# Minibinder interface with a bacterial DUF86 domain-containing protein

The starting design was a 63-residue minibinder with three helices, two of which lay against a mostly helical face of the target, a bacterial DUF86 domain-containing protein. All structures and binding effects described here were predicted by computation, and none was measured in a laboratory.

Target sequence: MNYDTFKLIHSELIMSVQYIEQDLKLIYSILKSGKFYDNYSDVGNFPLGKLLKSLHELDQELGYSKIKEKDYDLLNQIRELRNYWCHQCYIDFHYIEDSQEHENAFQKVADRLHEDELRVYELQQKIEKLRKNIERKHRHKK

Starting binder sequence: PEWAQSPAYTRRIAQLRRRYKDDPEVVLDFYEFAAARIRNRRAVRSLRRLAERLVREGRRRAQ

The predicted pose of the binder on its target:
């Protein structure tokens, strides 16, 4: 994989993370009692960890889970994944002076990128479907 | 690697290549990366045919 293609997949991963975070805010805002826009304003600036805690507590309060426990585990892992891909991924190879060591480190990060992008994309698709279903079932909420 | 053997990966790579179809070098690089990791010969053949088709279409537009 060349560096330009790597950057394209990296952007796909970051987009999927942002879409997950937005859909979780929407799900919370619809499911929480009260007015949608008040609820959305309440969580609009939450870090992902706080948002997930709030949404998990709401699922418990509602008496059955909209999101499975294994999917909460994956969503909580996205915090560490986002931290790596936002702050560390380019650092793991950029400063390596030996050309072969640099290439080996880059390909190791590229393998991780393809794995993580696939996992995040599949989770993003699940959360998007859940958000659309919740919107349909609660279309009267204002 | 085990994560690359999932049919979901084959589908995702095909999807990404269609998204970047106007850049033949990106299309080929996606194929080469996936082909080196996927063991399923049918999946690799399907990905190769798609890559060849997208590259031909890109070259025709450039003429």
């Amino acid at each position: 994989m060349n560096y330009d293609t790597f950057k394209l997949i990296h952007s796909e991963l970051i987009m999927s993370v942002q879409y997950i975070e937005q859909d979780l805010k929407l799900i919370y805002s619809i499911l929480k009692s009260g007015k949608f826009y008040d609820n959305y304003s309440d969580v609009g600036n939450f870090p992902l960890g706080k948002l997930l805690k709030s949404l998990h507590e709401l699922d418990q309060e509602l008496g059955y889970s909209k999101i499975k426990e294994k999917d909460y585990d994956l969503l909580n892992q996205i915090r560490e994944l986002r931290n790596y891909w936002c702050h560390q991924c380019y650092i793991d190879f950029h400063y390596i002076e030996d050309s072969q060591e640099h290439e080996n480190a880059f390909q190791k990060v590229a393998d991780r990128l393809h794995e993580d992008e696939l996992r995040v994309y599949e989770l993003q698709q699940k959360i998007e479907k859940l958000r659309k279903n919740i919107e349909r079932k609660h279309r009267h909420k204002k | 690697p085990e994560w690359a053997q999932s049919p979901a990966y084959t589908r995702r790579i095909a999807q990404l290549r269609r998204r970047y179809k106007d850049d033949p070098e990106v299309v080929l690089d996606f194929y080469e990366f996936a082909a080196a990791r996927i063991r399923n010969r049918r999946a690799v053949r399907s990905l190769r045919r798609l890559a060849e088709r997208l590259v031909r279409e890109g070259r025709r537009r450039a003429q």

On binder helix 1, Arg12 formed salt bridges with target Glu12 and Glu117, while Arg19 and Tyr20 also engaged Glu12. Helix 2 covered the target's N-terminal segment and reached target Asp111 through Arg37. The binder's aromatic residues Trp3, Tyr9, Phe30 and Phe33 gathered around target His114. Each variant was made from, and compared with, the best design up to that point, called the working design.

## Around target His114 and the N-terminal helix

Y9E replaced a helix 1 tyrosine that hydrogen-bonded to target His114 and packed against both His114 and Leu118. The mutation was predicted to diminish binding sharply, and the binder could no longer be placed with confidence. Glutamate probably covered Leu118 poorly, and it brought negative charge to an already acidic surface.

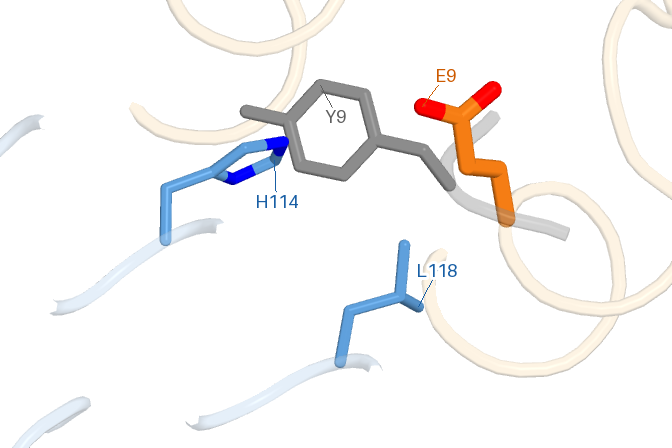
Y9E beside target His114 and Leu118, with the old side chain in gray, the new one in orange and target residues in blue. Each close-up shows one of several predicted models, with close polar atoms joined by dashes; the text goes by what most predictions agree on, which may be fewer bonds.

In the binder's N-terminal loop, W3R changed a tryptophan that rested on target Asp111, His114 and Glu115. Predicted affinity was far lower, and no reliable complex emerged. Although arginine complements acidic neighbors in charge, this patch seemed to need the broad, flat indole ring.

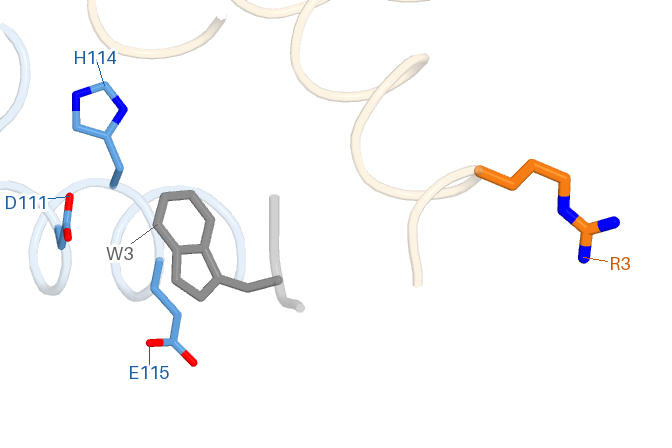
W3R overlaid on the earlier design's pose, with target Asp111, His114 and Glu115.

A8I and V26R were made together. Binder Ala8 only grazed target Leu118 and Glu122, whereas Val26 on helix 2 packed against target Leu8. The pair was computed to be highly unfavorable, leaving the binding mode uncertain. A long, charged side chain may have spoiled the nonpolar contact with Leu8, but the extra bulk at position 8 could also have contributed.

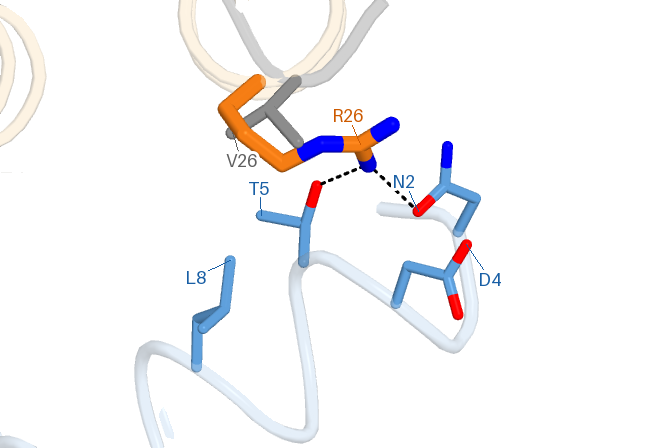
V26R with target Asn2, Asp4, Thr5 and Leu8.

F30L shortened a helix 2 side chain that touched target Thr5, Ile9 and His114. It was predicted to boost binding, and this variant became the working design. Leu30 still met Thr5 and Ile9 but no longer reached His114, and binder Tyr9 lost its hydrogen bond to that histidine. These losses did not explain the gain, though a smaller hydrophobic residue may have fitted more easily between the helices.

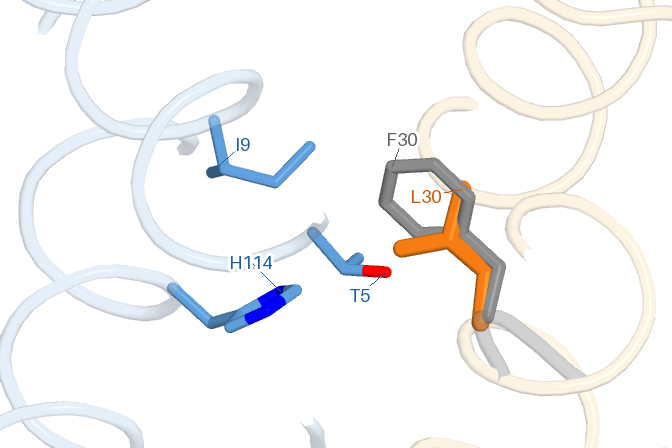
F30L with target Thr5, Ile9 and His114.

## Helix 2 and the surface near target Asp111

One variant combined I13V with R37Q. Binder Ile13 had only a marginal contact with target His114, while Arg37 formed a salt bridge with target Asp111. The combination was predicted to be severely damaging, and it gave no trustworthy docked structure. Neutral glutamine cannot form that salt bridge, which made it the likelier cause, although this variant did not separate the mutations.

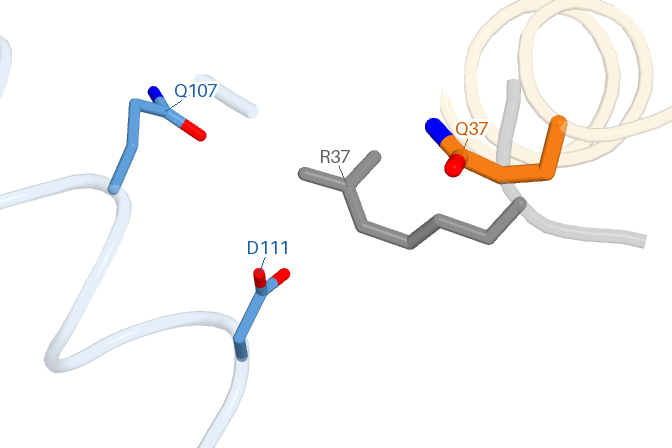
R37Q superimposed on the earlier design's pose, near target Gln107 and Asp111.

R37M changed the same arginine alone, replacing the partner of target Asp111 with a long, uncharged side chain. Predicted affinity was much lower, and the binder had no well-defined placement. Length evidently could not substitute for arginine's charge and hydrogen bonding, a reading consistent with the glutamine variant too.

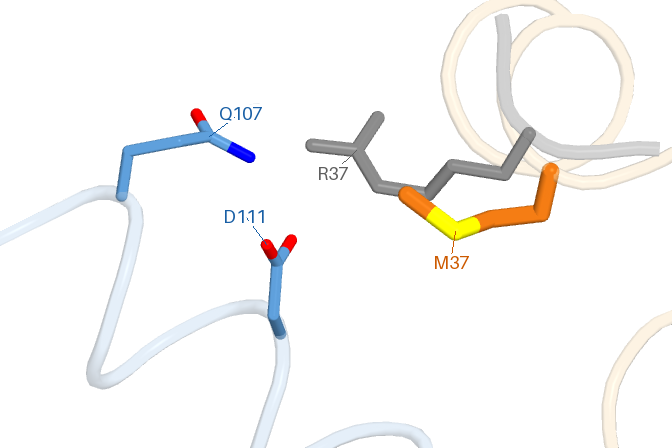
R37M next to target Gln107 and Asp111.

A8Y was paired with F33N. Binder Ala8 sat at the fringe of target Leu118 and Glu122, and Phe33 lay across target Met1, Ala110, Asp111 and His114. Together the mutations were predicted to diminish binding greatly, with no convincing bound arrangement. Asparagine was probably too small and polar to span both target segments as the ring had, although a clash from the new tyrosine could not be excluded.

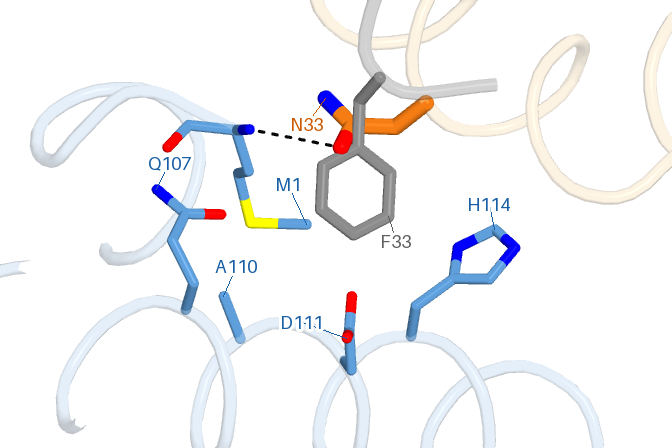
F33N among target Met1, Gln107, Ala110, Asp111 and His114.

Q15E and L30N altered both contact helices. Binder Gln15 packed against target Tyr121 and hydrogen-bonded to it, and Leu30 leaned on target Thr5 and Ile9. This variant was computed to be strongly unfavorable, and its position on the target was unresolved. Burying a polar amide against Ile9 was one plausible cost, and adding a carboxylate near an acidic face was another.

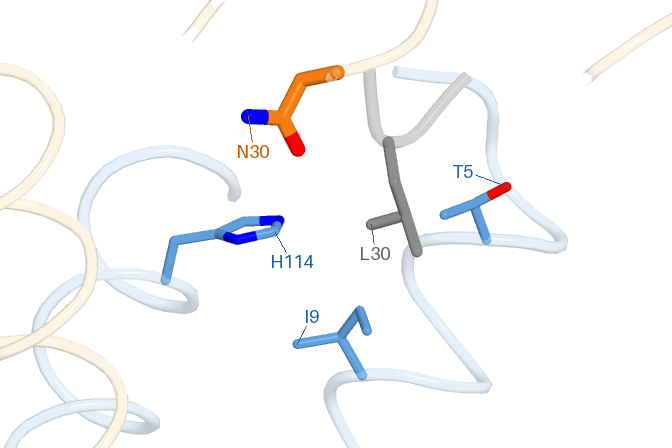
L30N laid over the earlier design's pose, with target Thr5, Ile9 and His114.

## Helix 1 and the surface near target Glu12

R19A came with F33H. Binder Arg19 lay against target Glu12 and formed a salt bridge with it, while Phe33 covered target Met1, Ala110, Asp111 and His114. Predicted affinity was far lower than for the working design. Ala19 made no lasting target contact. His33 kept Met1 and His114 and hydrogen-bonded to Asp111, but lost the packing on Ala110 and Asp111. The new hydrogen bond apparently could not offset the missing salt bridge, the reduced packing, or both.

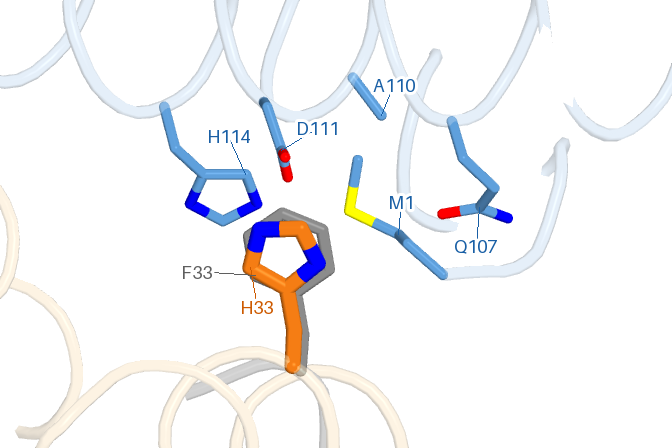
F33H with target Met1, Gln107, Ala110, Asp111 and His114.

W3H and R12V replaced two large binder residues. Trp3 covered target Asp111, His114 and Glu115, and Arg12 paired with target Glu12 and Glu117 while lying along Leu118 and Tyr121. The double mutation was predicted to be very damaging, and no dependable complex was obtained. Valine has neither arginine's charge nor its reach, and histidine offers less surface than tryptophan, so either change could have been responsible.

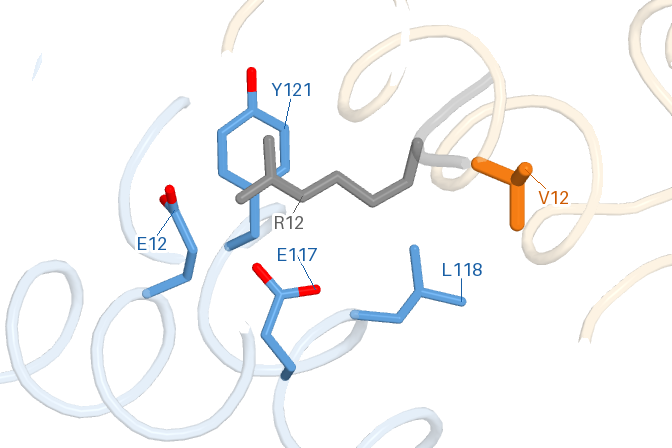
R12V overlaid on the earlier design's pose, with target Glu12, Glu117, Leu118 and Tyr121.

Q15I and Y20N both fell on helix 1. Binder Gln15 had its hydrogen bond and packing with target Tyr121, and Tyr20 packed against target Leu8 and Glu12 and hydrogen-bonded to the latter. The pair was computed to be unfavorable. Ile15 merely brushed Tyr121 and Asn20 scarcely reached Leu8, although binder Tyr9 regained its hydrogen bond to target His114. The thinner contact along helix 1 probably accounted for the decline, with each mutation's share unknown.

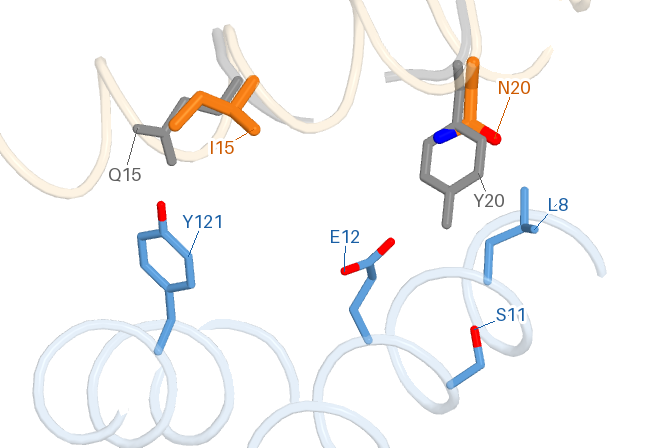
Y20N and Q15I with target Leu8, Ser11, Glu12 and Tyr121.

## Behind the interface and across its aromatic contacts

D23N lay in the loop between binder helices 1 and 2, and G58A in helix 3. Neither original residue had a persistent target contact. Predicted affinity was higher, so both mutations joined F30L in the working design. The new residues also made no steady contact, leaving the gain unexplained by the interface. Alanine favors helices more than glycine does, and asparagine removed a negative charge from a binder facing an acidic surface, but neither effect was isolated.

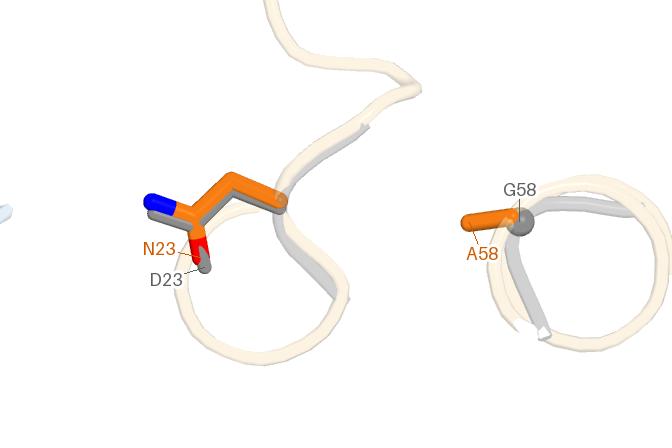
D23N and G58A, with no target residue near enough to be drawn.

W3K was combined with L30T. Binder Trp3 still rested on target Asp111, His114 and Glu115, and Leu30 on target Thr5 and Ile9. These mutations were predicted to diminish binding steeply, and the binder's placement became unreliable. Lysine lacks a flat ring, and threonine is shorter and more polar than leucine, so packing may have suffered at both sites.

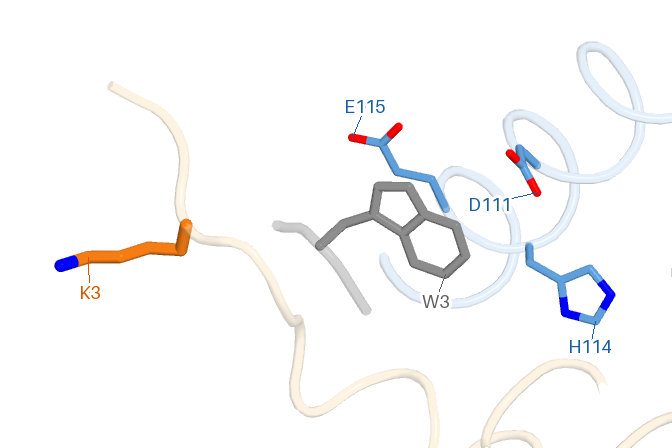
W3K superimposed on the earlier design's pose, with target Asp111, His114 and Glu115.

Y9W enlarged binder Tyr9, which in the working design packed only against target Leu118. The mutation was predicted to be tolerated, with essentially no change, and was not kept. Trp9 touched both His114 and Leu118. Set beside Y9E, this suggested that an aromatic surface mattered more here than the tyrosine hydroxyl.

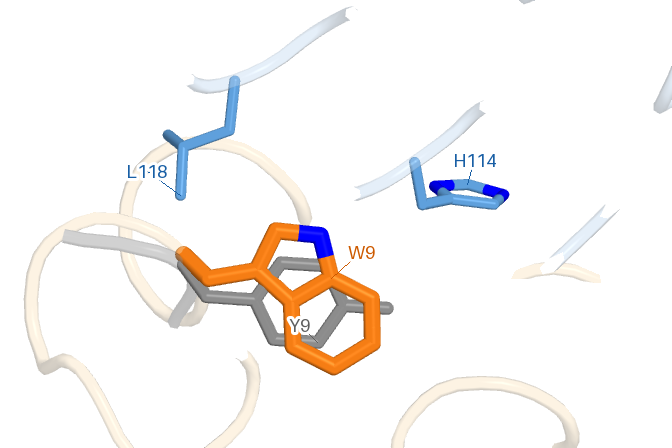
Y9W beside target His114 and Leu118.

Q15L replaced the binder amide that hydrogen-bonded to target Tyr121. Predicted affinity was about the same, so the working design retained glutamine. Leu15 packed against Tyr121, and hydrogen bonds appeared from binder Tyr9 to target His114 and from binder Glu25 to target Asn2. These contacts may have roughly balanced the lost bond.

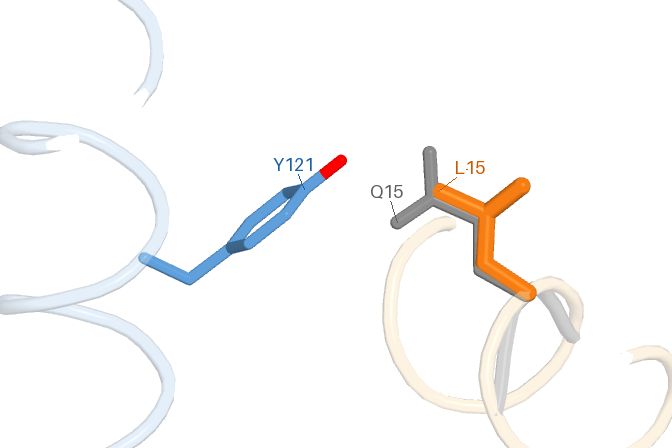
Q15L next to target Tyr121.

R17L changed a helix 1 arginine that had no stable contact with the target. It was predicted to be advantageous and was carried into the working design. Leu17 did not engage the target either, but contacts shifted elsewhere. Binder Tyr9 recovered its hydrogen bond to target His114, binder Asp29 packed against target Asn2 instead of Thr5, and binder Leu30 lost contact with Thr5. The benefit was probably indirect, perhaps through a small change in how the binder's helices sat together.

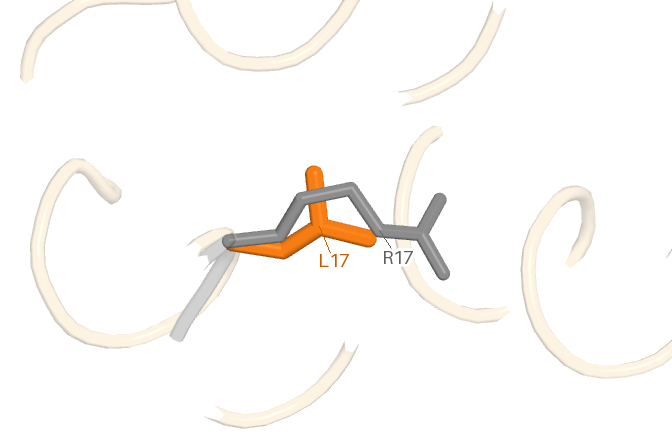
R17L, with no target residue close enough to be shown.

W3R was then made in this background, where binder Trp3 still covered target Asp111, His114 and Glu115. It was computed to be highly unfavorable and again gave no credible bound structure. The mutations retained elsewhere had apparently not reduced the dependence on tryptophan.

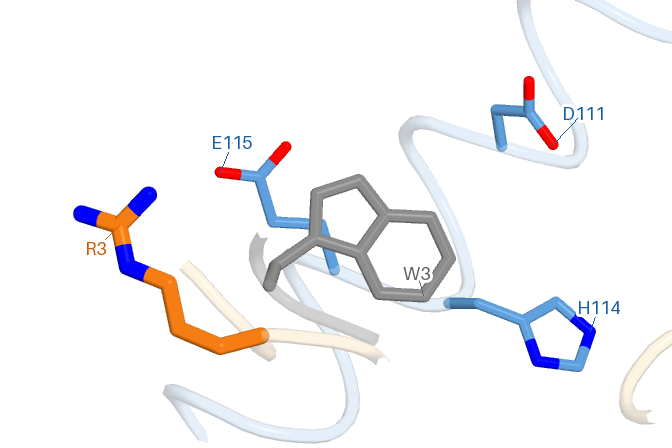
W3R laid over the earlier design's pose, beside target Asp111, His114 and Glu115.

## The interface as a whole

The best design carried R17L, D23N, F30L and G58A. Its predicted affinity was far higher than that of the starting design, and its interface was modelled with confidence. Of its mutated residues, only Leu30 made steady contact with the target.

Final binder sequence: PEWAQSPAYTRRIAQLLRRYKDNPEVVLDLYEFAAARIRNRRAVRSLRRLAERLVREARRRAQ

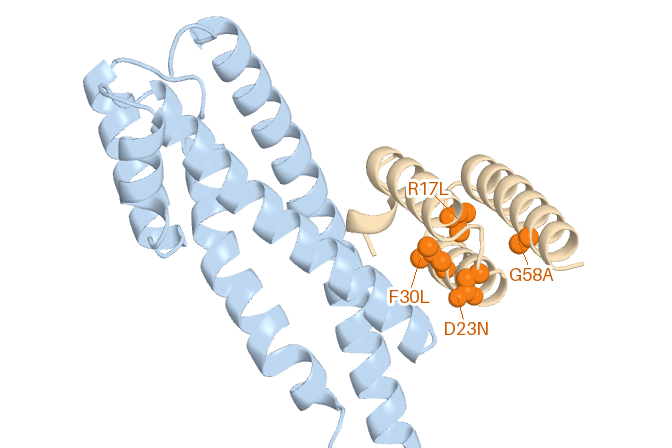
The final complex, with the target in pale blue, the binder in pale orange and side chains that differ from the start as orange spheres.

The predictions favored aromatic side chains around target His114: tryptophan at binder position 3, tyrosine or tryptophan at 9, and phenylalanine at 33. They also favored arginines facing the target's carboxylates, with position 37 at Asp111, 12 at Glu12 and Glu117, and 19 at Glu12. Along the target's N-terminal segment, leucine was preferred to phenylalanine at binder position 30, against target Ile9, while binder Tyr20 and Val26 covered target Leu8. Single mutations supported the preferences at 3, 9, 30 and 37, whereas the others rested on paired mutations. Binder Leu16 and Asp29 also made contacts but were never varied.

Position 15 accepted either glutamine or leucine against target Tyr121, and positions outside the contact surface offered room for predicted gains. The predictions argued against trading interface rings or hydrophobic side chains for charged or small polar ones, even when the new charge complemented the target, and against removing the arginines that formed salt bridges.